Client: The target is N-alpha-acetyltransferase 38, the NatC auxiliary subunit, from Saccharomycetaceae.

Target sequence: MDILKLSDFIGNTLIVSLTEDRILVGSLVAVDAQMNLLLDHVEERMGSSSRMMGLVSVPRRSVKTIMIDKPVLQELTANKVELMANIV

Starting minibinder: MEEEVDLTFKVTVIVIEDGENREREIEFDVTVRVPSSASLEEVLREAALAILRVIEKKLEEEEN

Predicted complex (target, then binder):
Amino acid sequence: MDILKLSDFIGNTLIVSLTEDRILVGSLVAVDAQMNLLLDHVEERMGSSSRMMGLVSVPRRSVKTIMIDKPVLQELTANKVELMANIV
Amino acid sequence: MEEEVDLTFKVTVIVIEDGENREREIEFDVTVRVPSSASLEEVLREAALAILRVIEKKLEEEEN
């Protein structure tokens, strides 16, 4: 249902895709009204390599896709995803 | 009596920038004012929101 917002998933793991091979995996700790993200415990995956980045700020313009933890993903992703509005 | 306290955190944040494979690391202090009874979760949430505000300002300054 559409009553949930991205902020309702604070504390849950997000997978955020930036570029073809660049993926960030981390815990959502904040999101603002413009959908800028603050993630903690972030691991960046790029091709066959990965590195720990720690606390990472992801501006909305840099986000291509947001994948959310399975139990909540169906409620949020089925209807609306800021991931579409955000890549621009 | 409930009082408010200021908590200051020194944070290091990696900011993803426009364009692929760009990022930079910035370090700054953030101060949050919370009730003395605030839980750790409340403190961390307030700190996280404050961090986003600082980063948003820095990005806007550079856009000009």
């Amino acid at each position: 249902m559409d009553i949930l917002k991205l902020s309702d998933f604070i504390g849950n793991t997000l997978i955020v895709s930036l570029t073809e091979d660049r993926i960030l995996v981390g815990s959502l700790v904040a999101v603002d009204a413009q959908m800028n993200l603050l993630l903690d415990h972030v691991e960046e995956r790029m091709g066959s390599s990965s590195r720990m980045m720690g606390l990472v700020s992801v501006p909305r313009r840099s986000v291509k896709t947001i994948m959310i933890d399975k139990p909540v993903l169906q409620e949020l992703t089925a209807n609306k995803v800021e991931l579409m509005a955000n890549i621009v | 009596m409930e009082e408010e306290v200021d908590l200051t955190f020194k944070v290091t944040v990696i900011v993803i920038e426009d364009g692929e494979n760009r990022e930079r690391e910035i370090e700054f202090d953030v101060t949050v004012r919370v009730p003395s009874s605030a839980s750790l979760e409340e403190v961390l949430r307030e700190a996280a929101l404050a961090i986003l505000r600082v980063i948003e300002k820095k990005l806007e300054e550079e856009e000009n």

Consultant: Every structure here is a computed model, and every binding outcome is a prediction rather than a measurement.

Client: What happens with E20I and E23K in the binder's loop, plus A48E and I55T in its helix?

Consultant: This mutant is predicted to impair binding severely, so the starting design remains the template. Binder E23 originally forms salt bridges with target R22 and R51, while A48 and I55 rest against target V29 and S57. Lysine may repel those arginines, but the mutant cannot be placed reliably, and no substitution can be singled out.

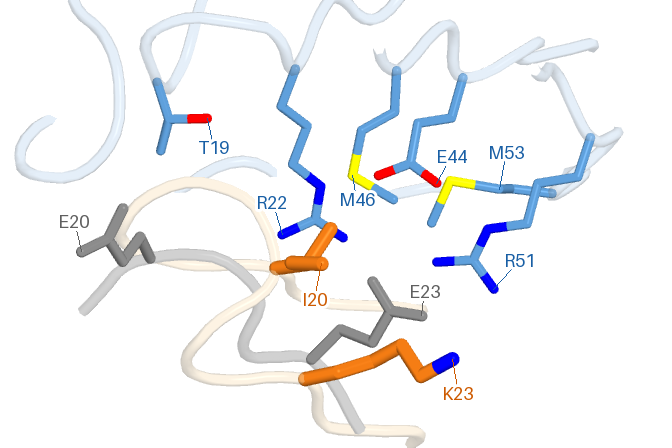
E23K and E20I overlaid on the earlier pose near target R22, E44 and R51, with old side chains gray, new ones orange and target residues blue. Here and below, any dashes link polar atoms that lie close in one sampled model; the text follows the consensus of the predictions, so the two can differ.

Client: What about V13I, I14V and V15L in the first strand, with L52H in the helix?

Consultant: These are expected to hurt. The binder shifts, losing the backbone hydrogen bonds from its position 14 to target L55 and from its I16 to target S57. Histidine bonds to target Q34 but gives up leucine's contacts with target A30, V31, N36 and L38. Disturbed strand pairing and helix packing may both contribute.

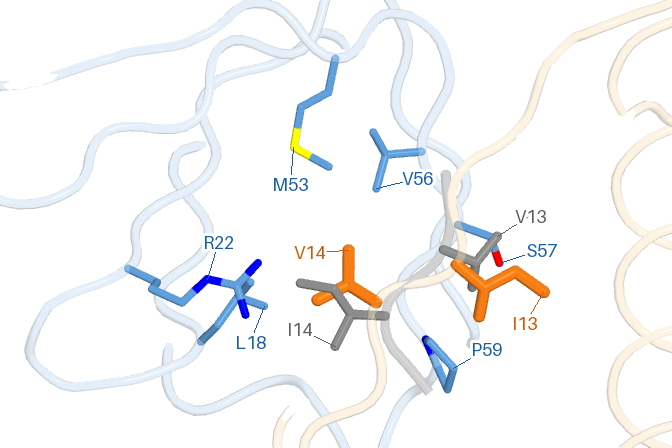
I14V and V13I near target L18, S57 and P59, with the old binder overlaid on the new pose.

Client: And I16M, E20R, E23D and I55L?

Consultant: That combination is predicted to be very damaging. In the template, strand residue I16 nestles among target L18, L24, V56 and V58. Methionine may fit this hydrophobic patch less well, and aspartate shortens the loop's reach toward the target arginines. Without a dependable pose, both explanations are tentative.

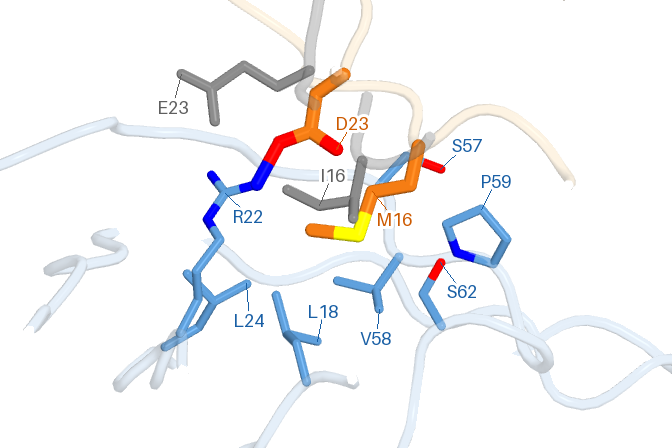
I16M and E23D, with target L18, R22, L24 and V58.

Client: How do N21Y and E23W fare in the loop?

Consultant: The mutant is expected to be a much weaker binder. Binder N21 only grazes target R22 and M46, whereas E23 supplies salt bridges that tryptophan cannot make. The large rings might also crowd the loop, though the model is too uncertain to show where they go.

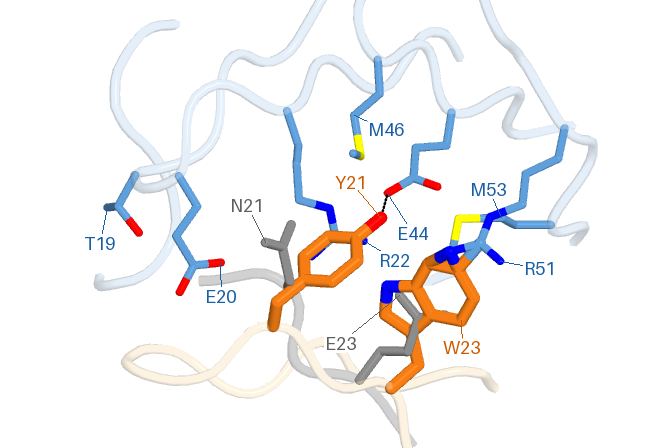
E23W and N21Y, with target R22, M46 and R51.

Client: What of V15R, E23Q, A48V and E63P?

Consultant: They are predicted to impair binding. Binder R15 gains contacts with target S57 and P59, and V48 still meets target V29. However, Q23 offers only a hydrogen bond to target R22, P63 loses the helix's salt bridge to target R61, and binder L52 leaves target V31 and N36. The losses apparently outweigh the gains.

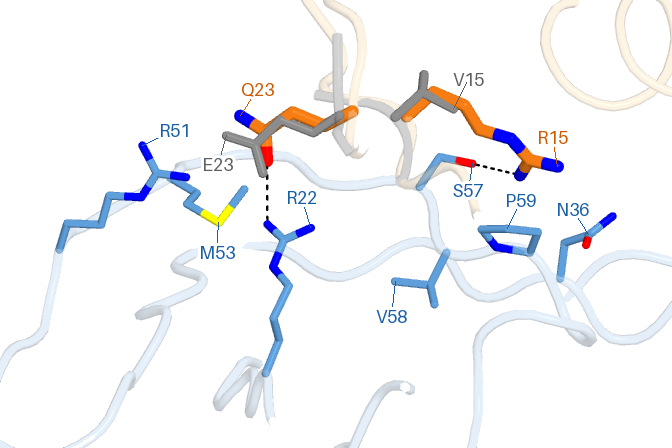
E23Q and V15R, with target R22, R51, S57 and P59.

Client: What about N21P in the loop and A48G in the helix?

Consultant: This pair is expected to help, and the mutant becomes the template. P21 has no lasting target contact, and G48 trades packing against target V29 for a light touch on A30 and L38. Elsewhere, binder D18 gains a hydrogen bond to target T19, while binder I55 leaves target S57. Proline may settle the loop and glycine may let the helix sit differently, but their effects cannot be separated.

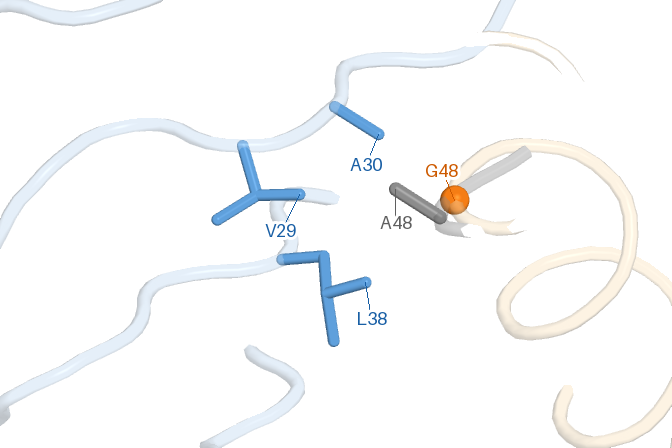
A48G, with target V29, A30 and L38.

Client: And I14D, E17L, D18P and Q in place of glutamate, E56Q?

Consultant: Together they are predicted to improve binding, and all join the template. Strand residue D14 keeps the contact with target M53 and the backbone bonds to L55 and S57, which need no particular side chain. In the loop, P18 meets target R61 and L17 brushes target S62. Helix residue Q56 lies against target N36 and removes a negative charge near target D32, plausibly easing repulsion.

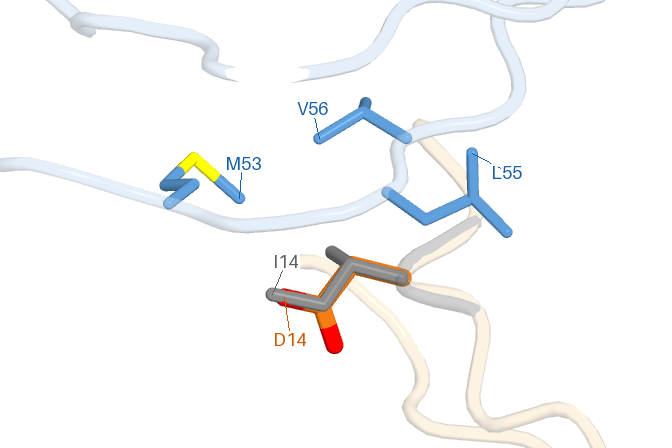
I14D, with target M53, L55 and V56.

Client: How about T12I, D14M, I16H and E20W?

Consultant: These are expected to hurt badly. Binder H16 bonds to target R22 and touches M53, but loses isoleucine's hydrophobic cluster and backbone bond to target S57. M14 preserves its strand pairing, and I12 and W20 hardly reach the target. Position 16 is therefore the likeliest cause, though it is not changed alone.

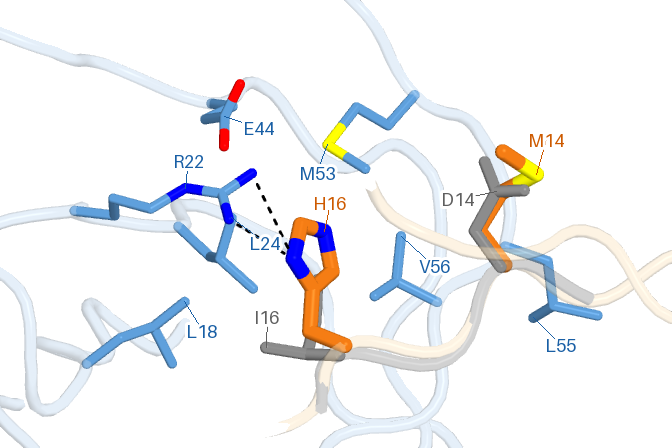
I16H and D14M, with target L18, R22, L24 and V56.

Client: What do M1N, E25R, L40P and I55V do?

Consultant: They are predicted to be advantageous, making this the new template. The first three, at the binder's N-terminus, second strand and helix, make no persistent target contact. V55 meets target S57, as isoleucine does in the preceding template. Binder L44 gains target V29 while binder V13 loses target V56, so the contacts do not clearly explain the gain.

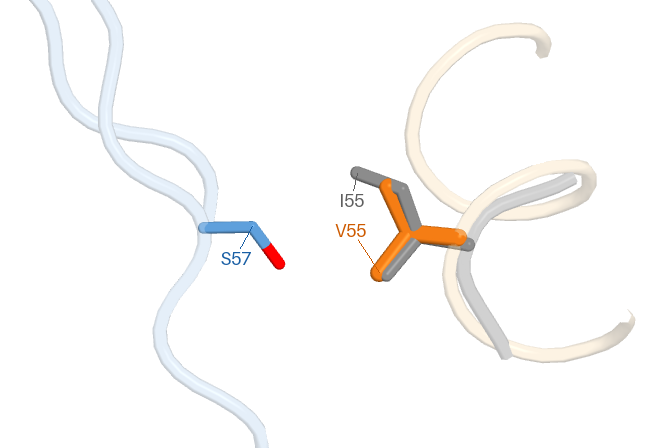
I55V, with target S57.

Client: And V13L, I16T, E23Q and E63Q?

Consultant: This is expected to be a far weaker binder. Threonine puts a smaller, polar group where I16 meets the target's hydrophobic patch, and the glutamines remove the charges that pair with target R22, R51 and R61. No trustworthy pose emerges, so that reasoning rests on the template's contacts.

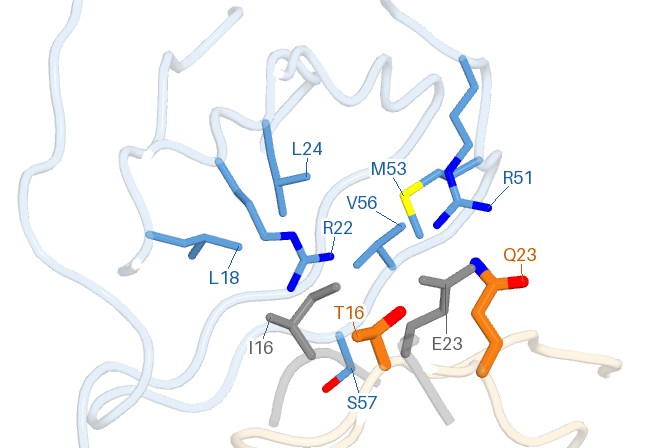
I16T and E23Q, with target L18, R22, L24 and R51.

Client: What about D14Q, E23W, Q56L and E63R?

Consultant: The set is predicted to be highly damaging. Binder W23 finds packing against target L24, E44, M53 and V56, but the salt bridges disappear and binder I16 loses target V56. R63 replaces attraction to target R61 with likely repulsion. Since Q14 keeps the backbone bonds and L56 still meets target N36, positions 23 and 63 look more suspect.

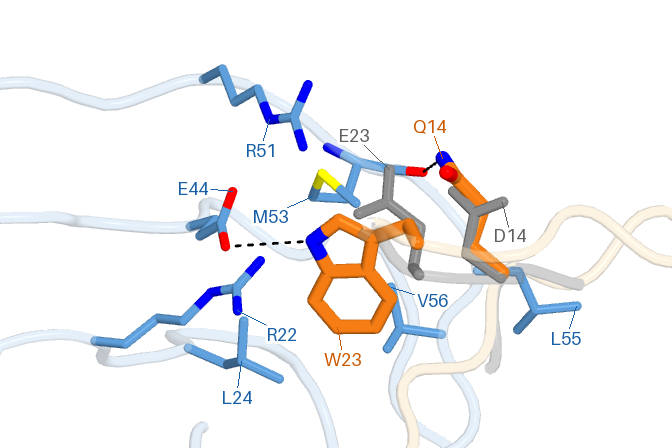
E23W and D14Q, with target R22, E44, R51 and M53.

Client: How does E23L do with V55I?

Consultant: The pair is expected to hurt. Binder L23 retains contact with target M53 but cannot pair with target R22 and R51. I55 meets target S57 just as valine does. The lost charge is a possible cause, but reversing the earlier helix substitution could also matter.

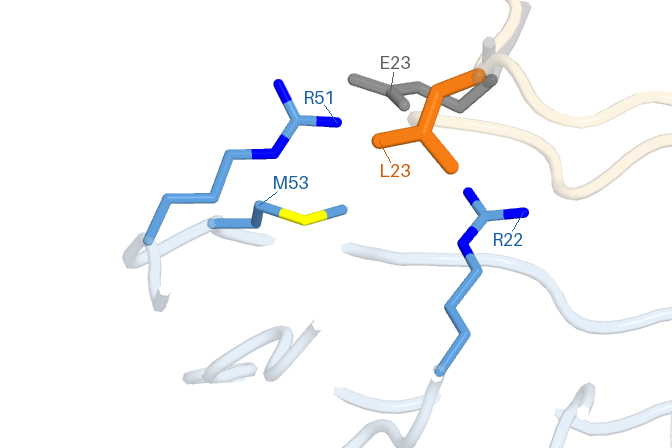
E23L, with target R22, R51 and M53.

Client: And E2P, E23A, V32I and Q56A?

Consultant: These are predicted to be tolerated, with essentially no change, and the template stays. A23 loses the salt bridges, A56 loses target N36, and P2 and I32 lie off the interface. New contacts from binder V13 to target V56 and binder E20 to target R22 might compensate. Evidently, the E23 salt bridges are not indispensable in every setting.

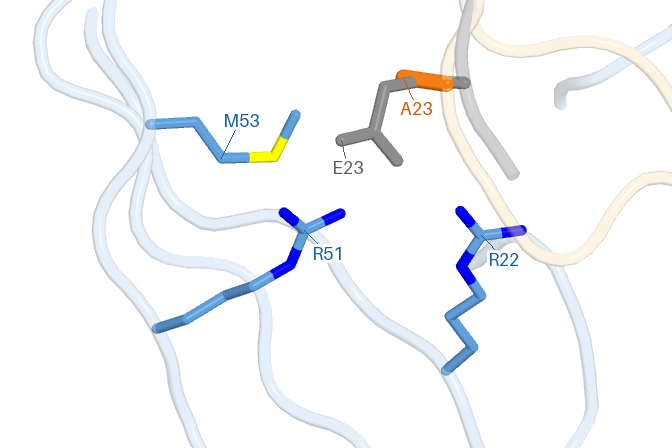
E23A, with target R22, R51 and M53.

Client: What about T12Y and V13A in the first strand?

Consultant: They are predicted to impair binding. Tyrosine, like threonine, only skims target L55. Alanine keeps valine's contact with target L55 but no longer reaches S57, suggesting that position 13 needs enough bulk to cover the target strand.

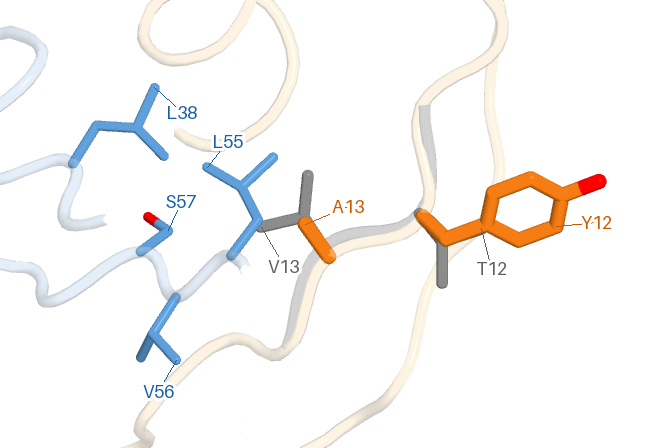
V13A and T12Y, with target L55, V56 and S57.

Client: How do D14L, E23D, L49Y and L59N fare?

Consultant: A much weaker binder is expected. The shorter D23 pairs with target R22 but misses R51, while staying near the target's negative E44. L14 keeps the strand contacts, and helix positions 49 and 59 remain marginal. The lost salt bridge hardly explains so large a drop, given that the alanine mutant is tolerated.

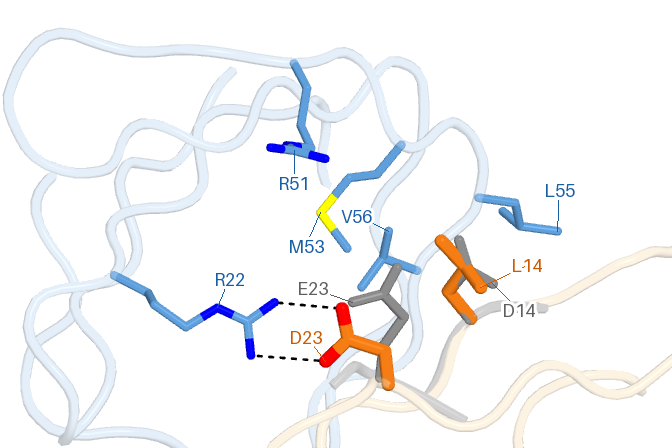
D14L and E23D, with target R22, R51, M53 and L55.

Client: And T12L, D14L, I16S and L44W?

Consultant: This mutant is predicted to be damaging. Binder S16 keeps the backbone bonds to target S57 and S62 but loses the packing against L18, L24, V56 and V58. The other substituted positions keep their contacts, which suggests that backbone pairing cannot replace a hydrophobic side chain at 16.

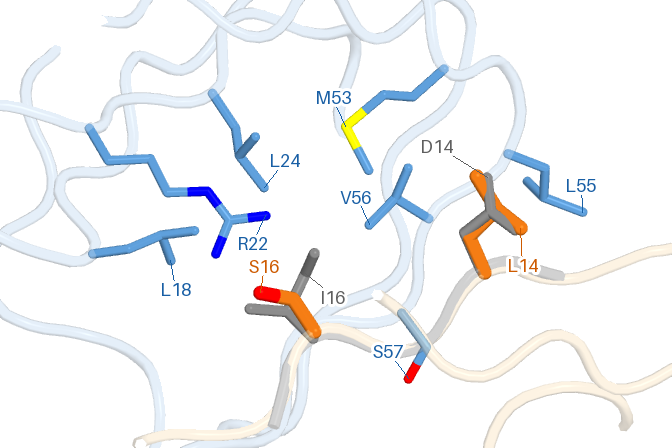
I16S and D14L, with target L18, L24, V56 and S57.

Client: Which design comes out best overall?

Consultant: The template carrying N21P and A48G, then I14D, E17L, D18P and E56Q, then M1N, E25R, L40P and I55V. It is expected to be a far stronger binder than the starting design, and its interface is modeled with confidence.

Final sequence: NEEEVDLTFKVTVDVILPGEPRERRIEFDVTVRVPSSASPEEVLREAGLAILRVVQKKLEEEEN

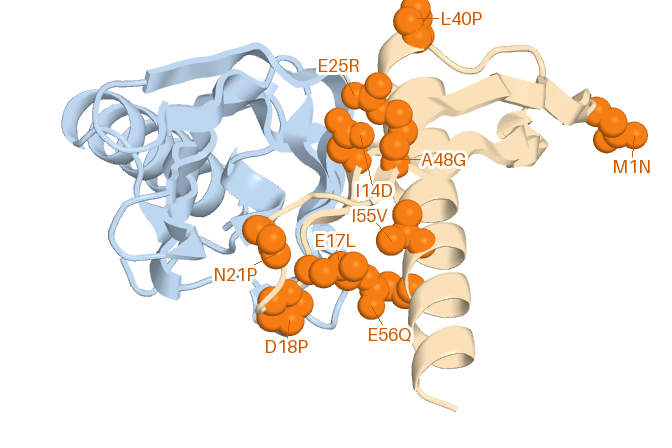
The final complex, with the target pale blue, the binder pale orange and side chains that differ from the start as orange spheres.

Client: So what does this target want from a binder?

Consultant: The predictions favor a strand that pairs with target L55 and S57 through the backbone of binder positions 14 and 16. Position 14 keeps that pairing with several side chains, with aspartate in the best design. Position 16 favors isoleucine against target L18, L24, V56 and V58, supported by valines at binder positions 13 and 15.

Along the helix, the favored design sets hydrophobic L44, I51 and L52 against the target surface around V29 and L38, with glycine at 48, valine at 55 and neutral Q56 near target N36. Glutamates at 23 and 63 complement target R22, R51 and R61, although one mutant tolerates alanine at 23.

The predictions discourage small or polar residues at 16, shrinking 13, histidine at 52, bulky or positive residues at 23, and losing the negative charge at 63. Because the substitutions come in groups, each of these preferences is an inference.